Scientist: The target is a tail terminator protein from Alphaproteobacteria, and the binder is a nanobody.

The target sequence is: MPSTRERVLQAVADLLKTALPQAAHSRNEVKPQIIPAGGFVNVDDGDPGEPEVTLNPTTYIFSHEIPVEVAANGTRSLSAEARLDAMLQAIGTAVAADRTLGGLCDYLLVSAATTEPLTAEGAPVSRAALIGITAVYGTPDPLN

The starting nanobody is: EVQLVESGGGLVQAGGSLRLSCVASGIPIENYLIAWYRQPPGNERDWVATIVRDYTTYADSVKGRFTVSRDNAKNTLYLQMNSLEPEDTATYYCWDFGNDIWGQGTLVTVSS

The two are predicted to dock like this:
């Protein structure tokens, strides 16, 4: 059975796959030189950080910051900015609909996106966003 | 080949209701990000609403008045438009994000 940390990371990745089924999904990867037509999503493991510890019983409470990279290309009908915005809105709606990952965590928070253009020789115009998903969860064993 | 065909547009009085359809072929709409856009006469296309799977989002200007729904058996999206205002007059399009395909549009005219 995977650790609580790993189960949370997998559930976040699964939530994103549900929100953006046309996108290419990856974990702990870099975005490709050419962004696929359905877009690109990458979930990094991120940093669980230092837990708060409560007693009776001992519980380690993490605010686990999970970076998510989202990218879209532009087309002749819509800009990369507009297409990226559509992807970000879909993610925001999916998180709002399931802030506990089916009870696996206490809640999810989503940061505002920071965006940047993607420039690569020979590649179509595209744009990427970095968002943070923070999962708050407790476990009696921080390594299990 | 992916195609989207809108229908259901027409002339309606302010305060009225209308339901638009977007019939898809070549894709199962259940797993696709599909959006409704509208283009008022002489203006640019404006985003109206998006659906992917069971998630829907709406532009502020239509929240509470417009509802998107889907019939997977008919591979069709619907846009239910209630409490229509003259400002809702536009050609309405559905759009498939992944393939960047638009329908031909259906004209909605709301008279005062």
């Amino acid at each position: 059975m995977p650790s609580t940390r790993e189960r949370v990371l997998q559930a976040v990745a699964d939530l994103l796959k549900t929100a953006l089924p046309q996108a290419a999904h990856s974990r702990n990867e870099v975005k490709p030189q050419i962004i696929p037509a359905g877009g690109f999503v990458n979930v990094d493991d991120g940093d669980p950080g230092e837990p708060e510890v409560t007693l009776n019983p001992t519980t380690y409470i993490f605010s686990h910051e999970i970076p998510v990279e989202v990218a879209a290309n532009g087309t002749r009908s819509l800009s990369a900015e507009a297409r990226l915005d559509a992807m970000l809105q879909a993610i925001g709606t999916a998180v709002a609909a399931d802030r506990t990952l089916g009870g696996l965590c206490d809640y999810l928070l989503v940061s505002a996106a920071t965006t940047e253009p993607l420039t690569a020789e020979g590649a179509p115009v595209s744009r990427a966003a970095l968002i943070g998903i923070t999962a708050v969860y407790g476990t009696p064993d921080p390594l299990n | 080949e992916v195609q989207l065909v809108e229908s259901g547009g027409g002339l309606v009085q302010a305060g009225g209701s209308l339901r638009l359809s977007c019939v898809a072929s070549g894709i199962p709409i259940e797993n696709y990000l599909i959006a409704w856009y509208r283009q008022p006469p002489g203006n640019e296309r404006d985003w109206v609403a998006t659906i992917v799977r069971d998630y829907t989002t709406y532009a502020d200007s239509v929240k509470g008045r417009f509802t998107v729904s889907r019939d997977n058996a008919k591979n069709t999206l619907y846009l239910q438009m209630n409490s229509l205002e003259p400002e809702d007059t536009a050609t309405y399009y559905c759009w498939d994000f992944g393939n960047d395909i638009w329908g031909q549009g259906t004209l909605v005219t709301v008279s005062s």

Which site are we looking at?

Colleague: A surface formed by helices and loops. The target's helices supply T18, A19 and a stretch from R83 to A97, while its loops supply L20 to Q22, A37 to G39 and T75 to L78. Numbering is sequential along each chain, with no antibody scheme. All the structures and outcomes here are computed predictions rather than measurements, and real binding may differ.

Scientist: What happens with T57→L, in the binder's CDR2?

Colleague: It is predicted to be tolerated, with no clear gain. Threonine rests against target T93, and the longer leucine reaches Q89 as well, but binder V52 loses its contact with target A19. The parent sequence, meaning the best design so far, stays as it is.

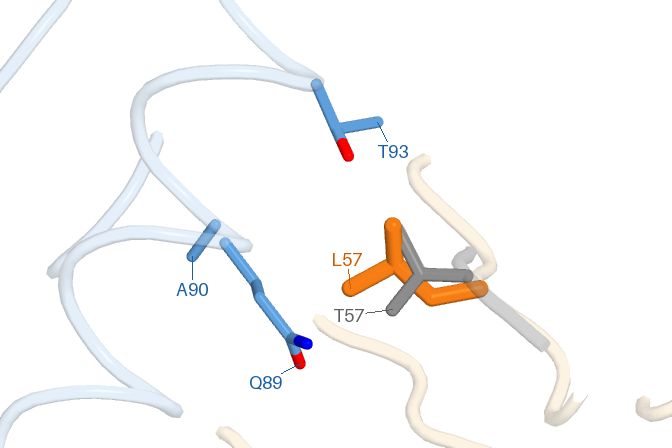
T57→L near target Q89, A90 and T93, with the old side chain in gray, the new one in orange and target residues in blue. Only one of the repeated predictions is pictured each time, with dashes for its possible hydrogen bonds; the text goes by what most predictions agree on, which may be fewer bonds.

Scientist: And G98→W, in CDR3?

Colleague: That is a predicted loss. Glycine only grazes target Q22, A37 and G38, and with tryptophan the nanobody cannot be placed reliably. A broad, rigid ring may be hard to fit beside those loops.

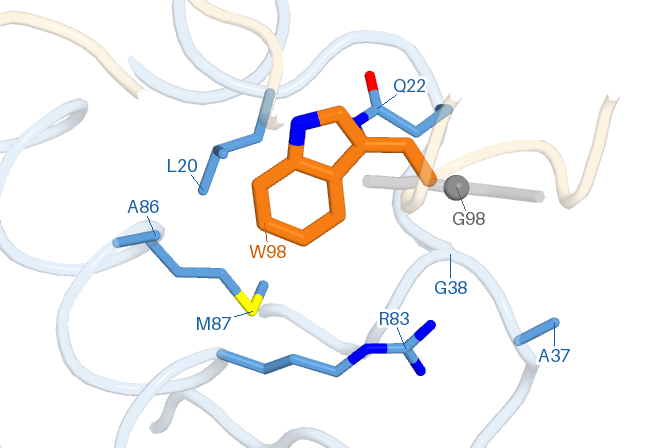
G98→W with target residues including Q22, A37 and G38.

Scientist: How does T56→I in CDR2 fare?

Colleague: The predicted effect is neutral. Both side chains merely brush target T93, so trading a hydroxyl for more hydrocarbon probably matters little this far from the target. The change is not kept.

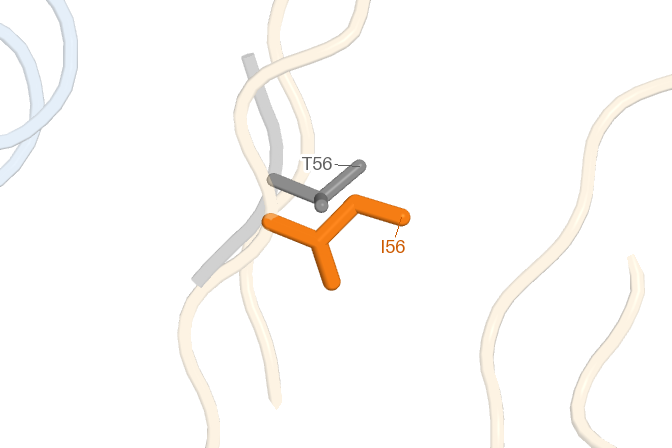
T56→I, with no target residue close enough to be drawn.

Scientist: What about R53→N, in the same loop?

Colleague: It is favored by the calculation, and this candidate becomes the parent sequence. Arginine lies against target T18, and asparagine keeps that contact while adding a hydrogen bond to the T18 backbone. Binder N31 also gains a contact with target P21. The short amide plausibly puts a polar group at a better distance from that backbone than the long arginine does.

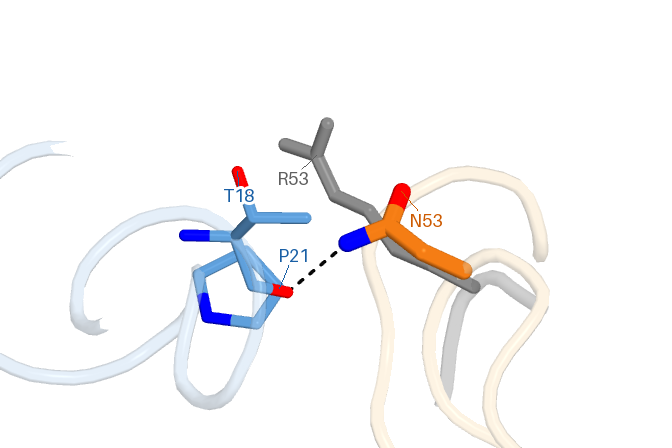
R53→N beside target T18 and P21.

Scientist: What does F97→Y do in CDR3?

Colleague: It is predicted to diminish binding. Both rings sit against target G38, R83, A86 and M87, and both residues hydrogen-bond to R83 through their backbone, so the contacts don't explain the loss. One possibility is that the added hydroxyl is shielded from water without finding a partner.

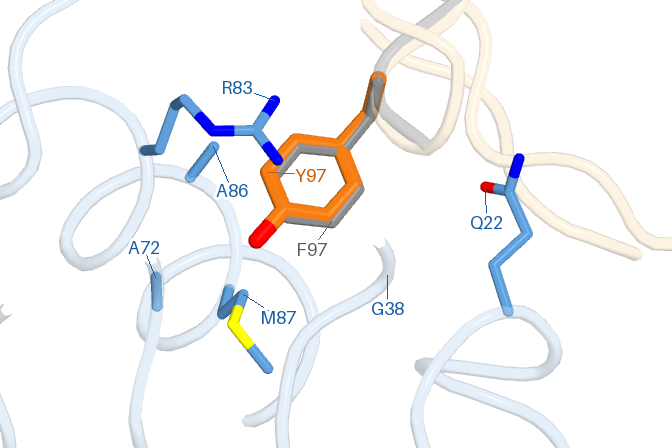
F97→Y among target residues including G38, R83, A86 and M87.

Scientist: Back in CDR2, what comes of Y55→S?

Colleague: The calculation disfavors it. Tyrosine spans two target helices, touching T18 and A19 on one and T93, A94 and A97 on the other. With serine, the binding arrangement becomes uncertain. It is probably too small and polar to cover this patch, which is rich in methyl groups.

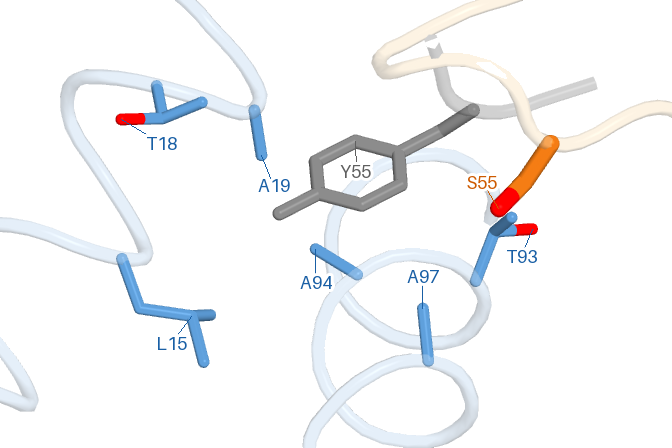
Y55→S with target L15, T18, A19, T93, A94 and A97.

Scientist: And Y55→M?

Colleague: Methionine is predicted to be tolerated, though it does not displace the parent sequence. It keeps target T18, T93 and A94 while giving up A19 and A97. A long, flexible, nonpolar chain seems able to stand in for much of the ring.

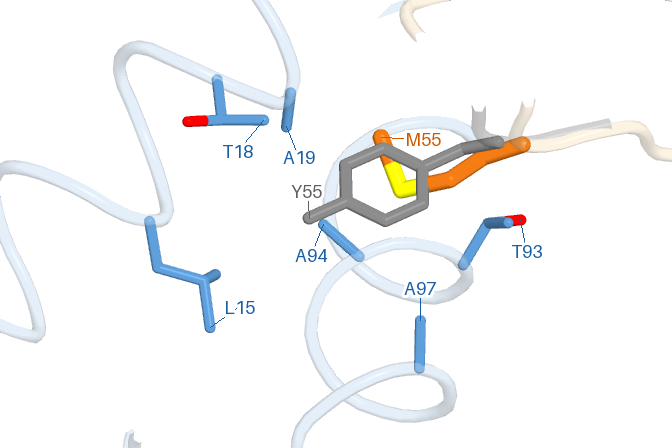
Y55→M facing target residues including T18, T93 and A94.

Scientist: In CDR1, what is the effect of Y32→F?

Colleague: Essentially none is predicted, so tyrosine stays. Either ring leans on target Q22, which suggests that the hydroxyl contributes little to this contact.

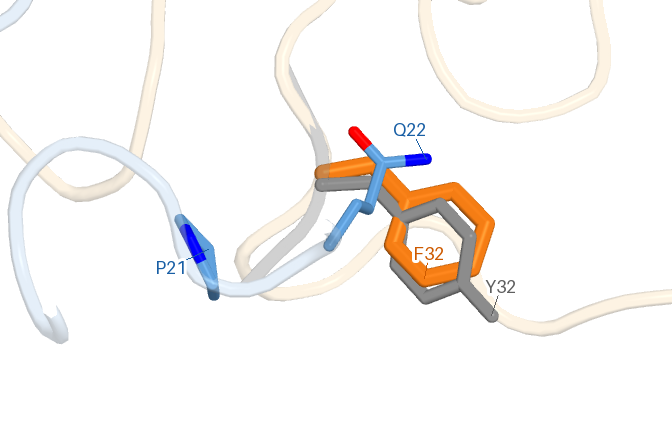
Y32→F next to target P21 and Q22.

Scientist: How about F97→Q?

Colleague: That brings a large predicted loss. Phenylalanine nestles among target G38, R83, A86 and M87, whereas the glutamine candidate has no dependable placement. Those residues, counting the hydrocarbon stem of the arginine, offer a largely nonpolar surface that probably suits a flat ring much better than an amide.

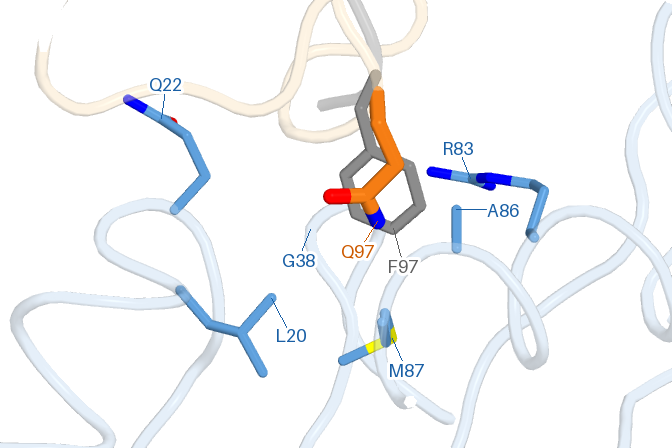
F97→Q with target residues including G38, R83, A86 and M87.

Scientist: What does Y55→L give?

Colleague: It comes out about level in the calculation, and the parent sequence is unchanged. Leucine holds target T93 and A94 but loses tyrosine's contacts with T18, A19 and A97. Apparently the position can manage without an aromatic ring if part of the patch stays covered.

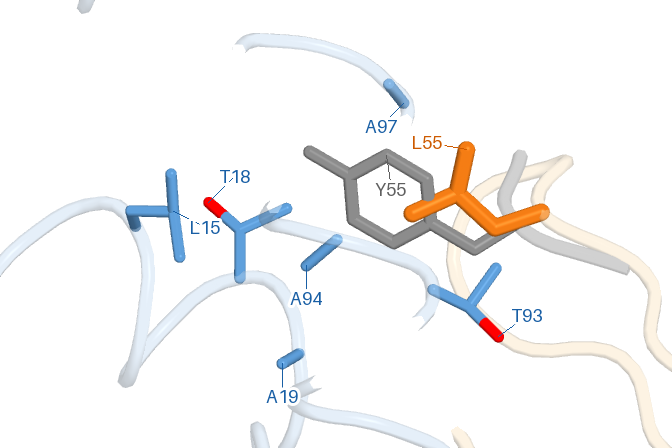
Y55→L near target residues including T18, T93 and A94.

Scientist: And its isomer, with Y55→I?

Colleague: The predicted effect is negative. Tyrosine's bridge between the helices gives way to a complex too uncertain to read contacts from. Since leucine and methionine are tolerated, hydrophobicity alone seems insufficient. Isoleucine branches right next to the backbone, which may crowd the loop or direct its bulk away from the patch.

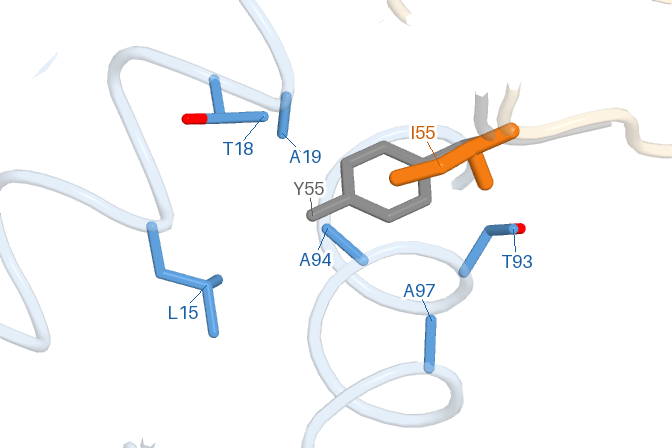
Y55→I alongside target L15, T18, A19, T93, A94 and A97.

Scientist: What does T57→L do now that the parent sequence carries N53?

Colleague: Here it is predicted to be advantageous, and it is carried forward with N53. In this background threonine hydrogen-bonds to target T93, and leucine trades that bond for contact with both Q89 and T93. Binder Y55 gains a hydrogen bond to target T18, while binder N53 loses its packing against T18 but keeps its bond to the backbone. The same change is neutral in the starting design, so its value seems to depend on how the rest of CDR2 settles.

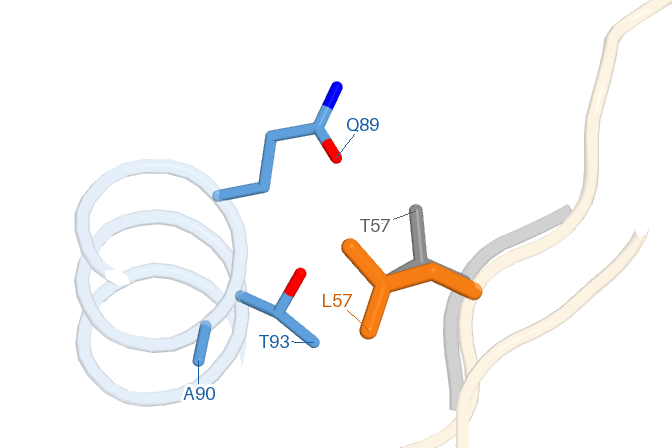
T57→L beside target Q89, A90 and T93.

Scientist: And Y55→S in this parent sequence?

Colleague: It is strongly disfavored by the calculation. Serine touches only target T93, losing the hydrogen bond to T18 and the contacts with T18, A19, A94 and A97. The penalty is larger than before, perhaps because tyrosine now has that hydrogen bond to lose as well.

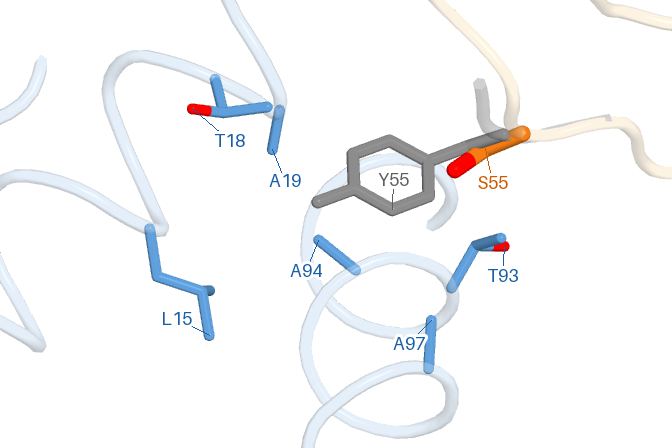
Y55→S near target residues including T18, A19, T93, A94 and A97.

Scientist: Moving to CDR3, how does G98→K fare?

Colleague: It is predicted to boost binding greatly, and it joins N53 and L57 in the parent sequence. Where glycine hardly reaches target Q22, A37 and G38, lysine lies along them and hydrogen-bonds to Q22. The bonding around target Q22 also shifts: binder N31 gains hydrogen bonds to it through backbone and side chain, while those from binder D96 and the backbone of L33 disappear. A slender, flexible chain with a polar tip may fit where tryptophan's ring does not, though the gain could owe something to the rearrangement too.

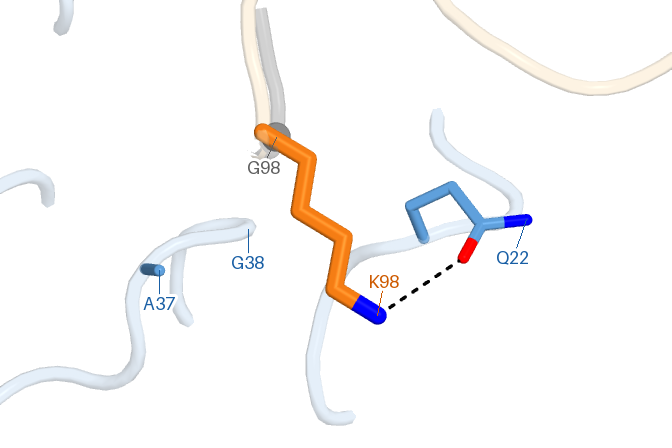
G98→K with target Q22, A37 and G38.

Scientist: With K98 in place, what does F97→Q do?

Colleague: Again it is predicted to be very damaging. Phenylalanine contacts target G38, R83 and M87, with its backbone bonded to R83, and with glutamine no trustworthy arrangement emerges. The neighboring lysine does not appear to make up for the missing ring.

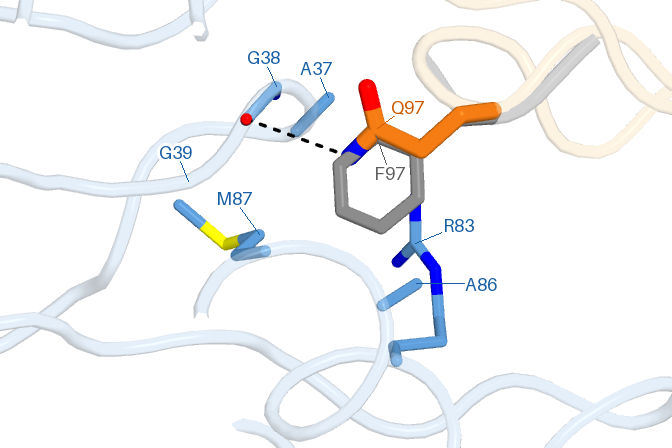
F97→Q among target A37, G38, G39, R83, A86 and M87.

Scientist: What about Y32→L in CDR1?

Colleague: That candidate shows a predicted loss. Tyrosine rests on target Q22, but leucine makes no consistent contact with the target. Binder N31 also loses its hydrogen bonds to Q22 and its contact with target P21, although binder F97 now touches Q22. Given that phenylalanine is tolerated in an earlier parent sequence, an aromatic ring may be what holds this part of CDR1 against the target loop.

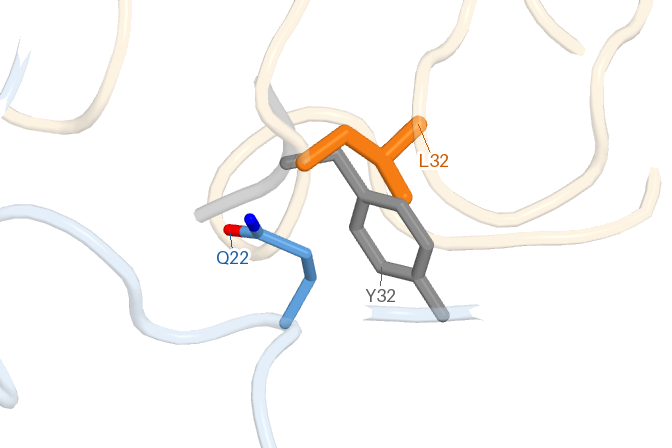
Y32→L beside target Q22.

Scientist: How does W95→V, in CDR3, turn out?

Colleague: The predicted effect is strongly negative. Tryptophan lies against target L78 and R83, and the valine candidate cannot be positioned with confidence. Valine is also hydrophobic, but it is probably far too short to fill the same space.

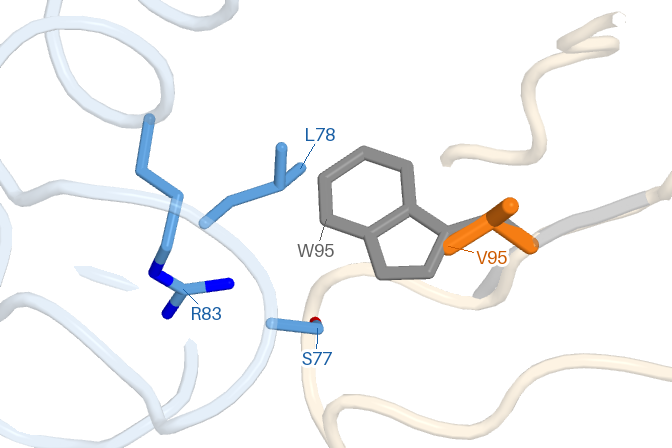
W95→V, laid onto the parent sequence's pose, with target S77, L78 and R83.

Scientist: And L33→E, in CDR1?

Colleague: It is predicted to diminish binding sharply. Leucine only skims target L20, A86 and A90, yet glutamate leaves the whole binding mode in doubt. Those neighbors are all nonpolar, so a likely cost is burying a charge with nothing to balance it. Even a residue with little direct contact can be restricted by its surroundings.

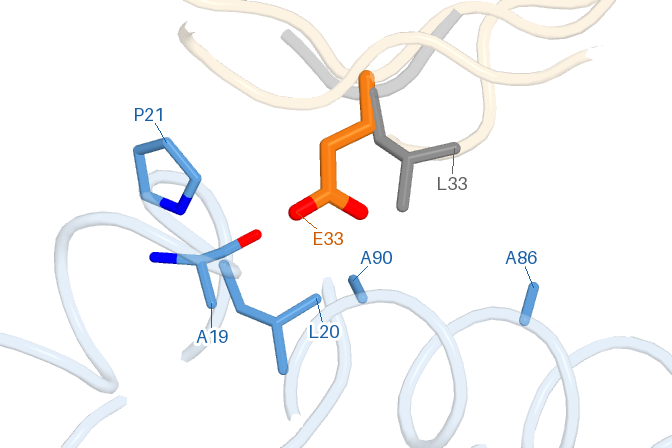
L33→E, laid onto the parent sequence's pose, with target A19, L20, P21, A86 and A90.

Scientist: Which design comes out best overall?

Colleague: The one carrying R53→N + T57→L + G98→K. It shows a large predicted gain over the start, and its interface is modelled with confidence.

Its sequence is: EVQLVESGGGLVQAGGSLRLSCVASGIPIENYLIAWYRQPPGNERDWVATIVNDYTLYADSVKGRFTVSRDNAKNTLYLQMNSLEPEDTATYYCWDFKNDIWGQGTLVTVSS

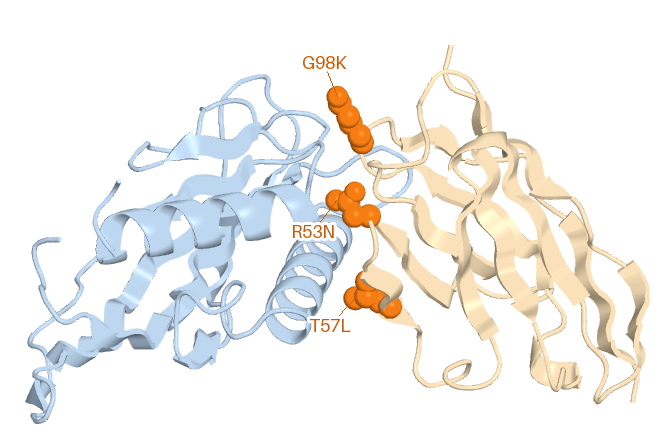
The whole final complex, with the target in pale blue, the binder in pale orange and the side chains from R53→N + T57→L + G98→K as orange spheres.

Scientist: So what does this target want from a binder?

Colleague: The predictions favor large aromatic side chains around target R83, with binder W95 against L78 and R83, and binder F97 against G38, R83 and M87. Nearby, binder D100 hydrogen-bonds to target T75 and S77, and framework W102 meets target S77 and L78, though no candidate tests either position.

Around target Q22, they favor a long, flexible hydrogen-bond donor at binder position 98, namely lysine, and an aromatic ring at 32, with binder N31 adding hydrogen bonds. Along the helices, they favor asparagine at binder position 53 for the backbone of target T18 and, once that is present, leucine at 57 against target Q89 and T93. Tyrosine at binder position 55 spans both helices, with methionine or leucine tolerated in the background where they are tried.

The predictions argue against serine or isoleucine at binder position 55, tyrosine or glutamine at 97, tryptophan at 98 and leucine at 32. They also weigh heavily against shrinking binder W95 to valine, or putting a negative charge at 33, where the target's surface is nonpolar.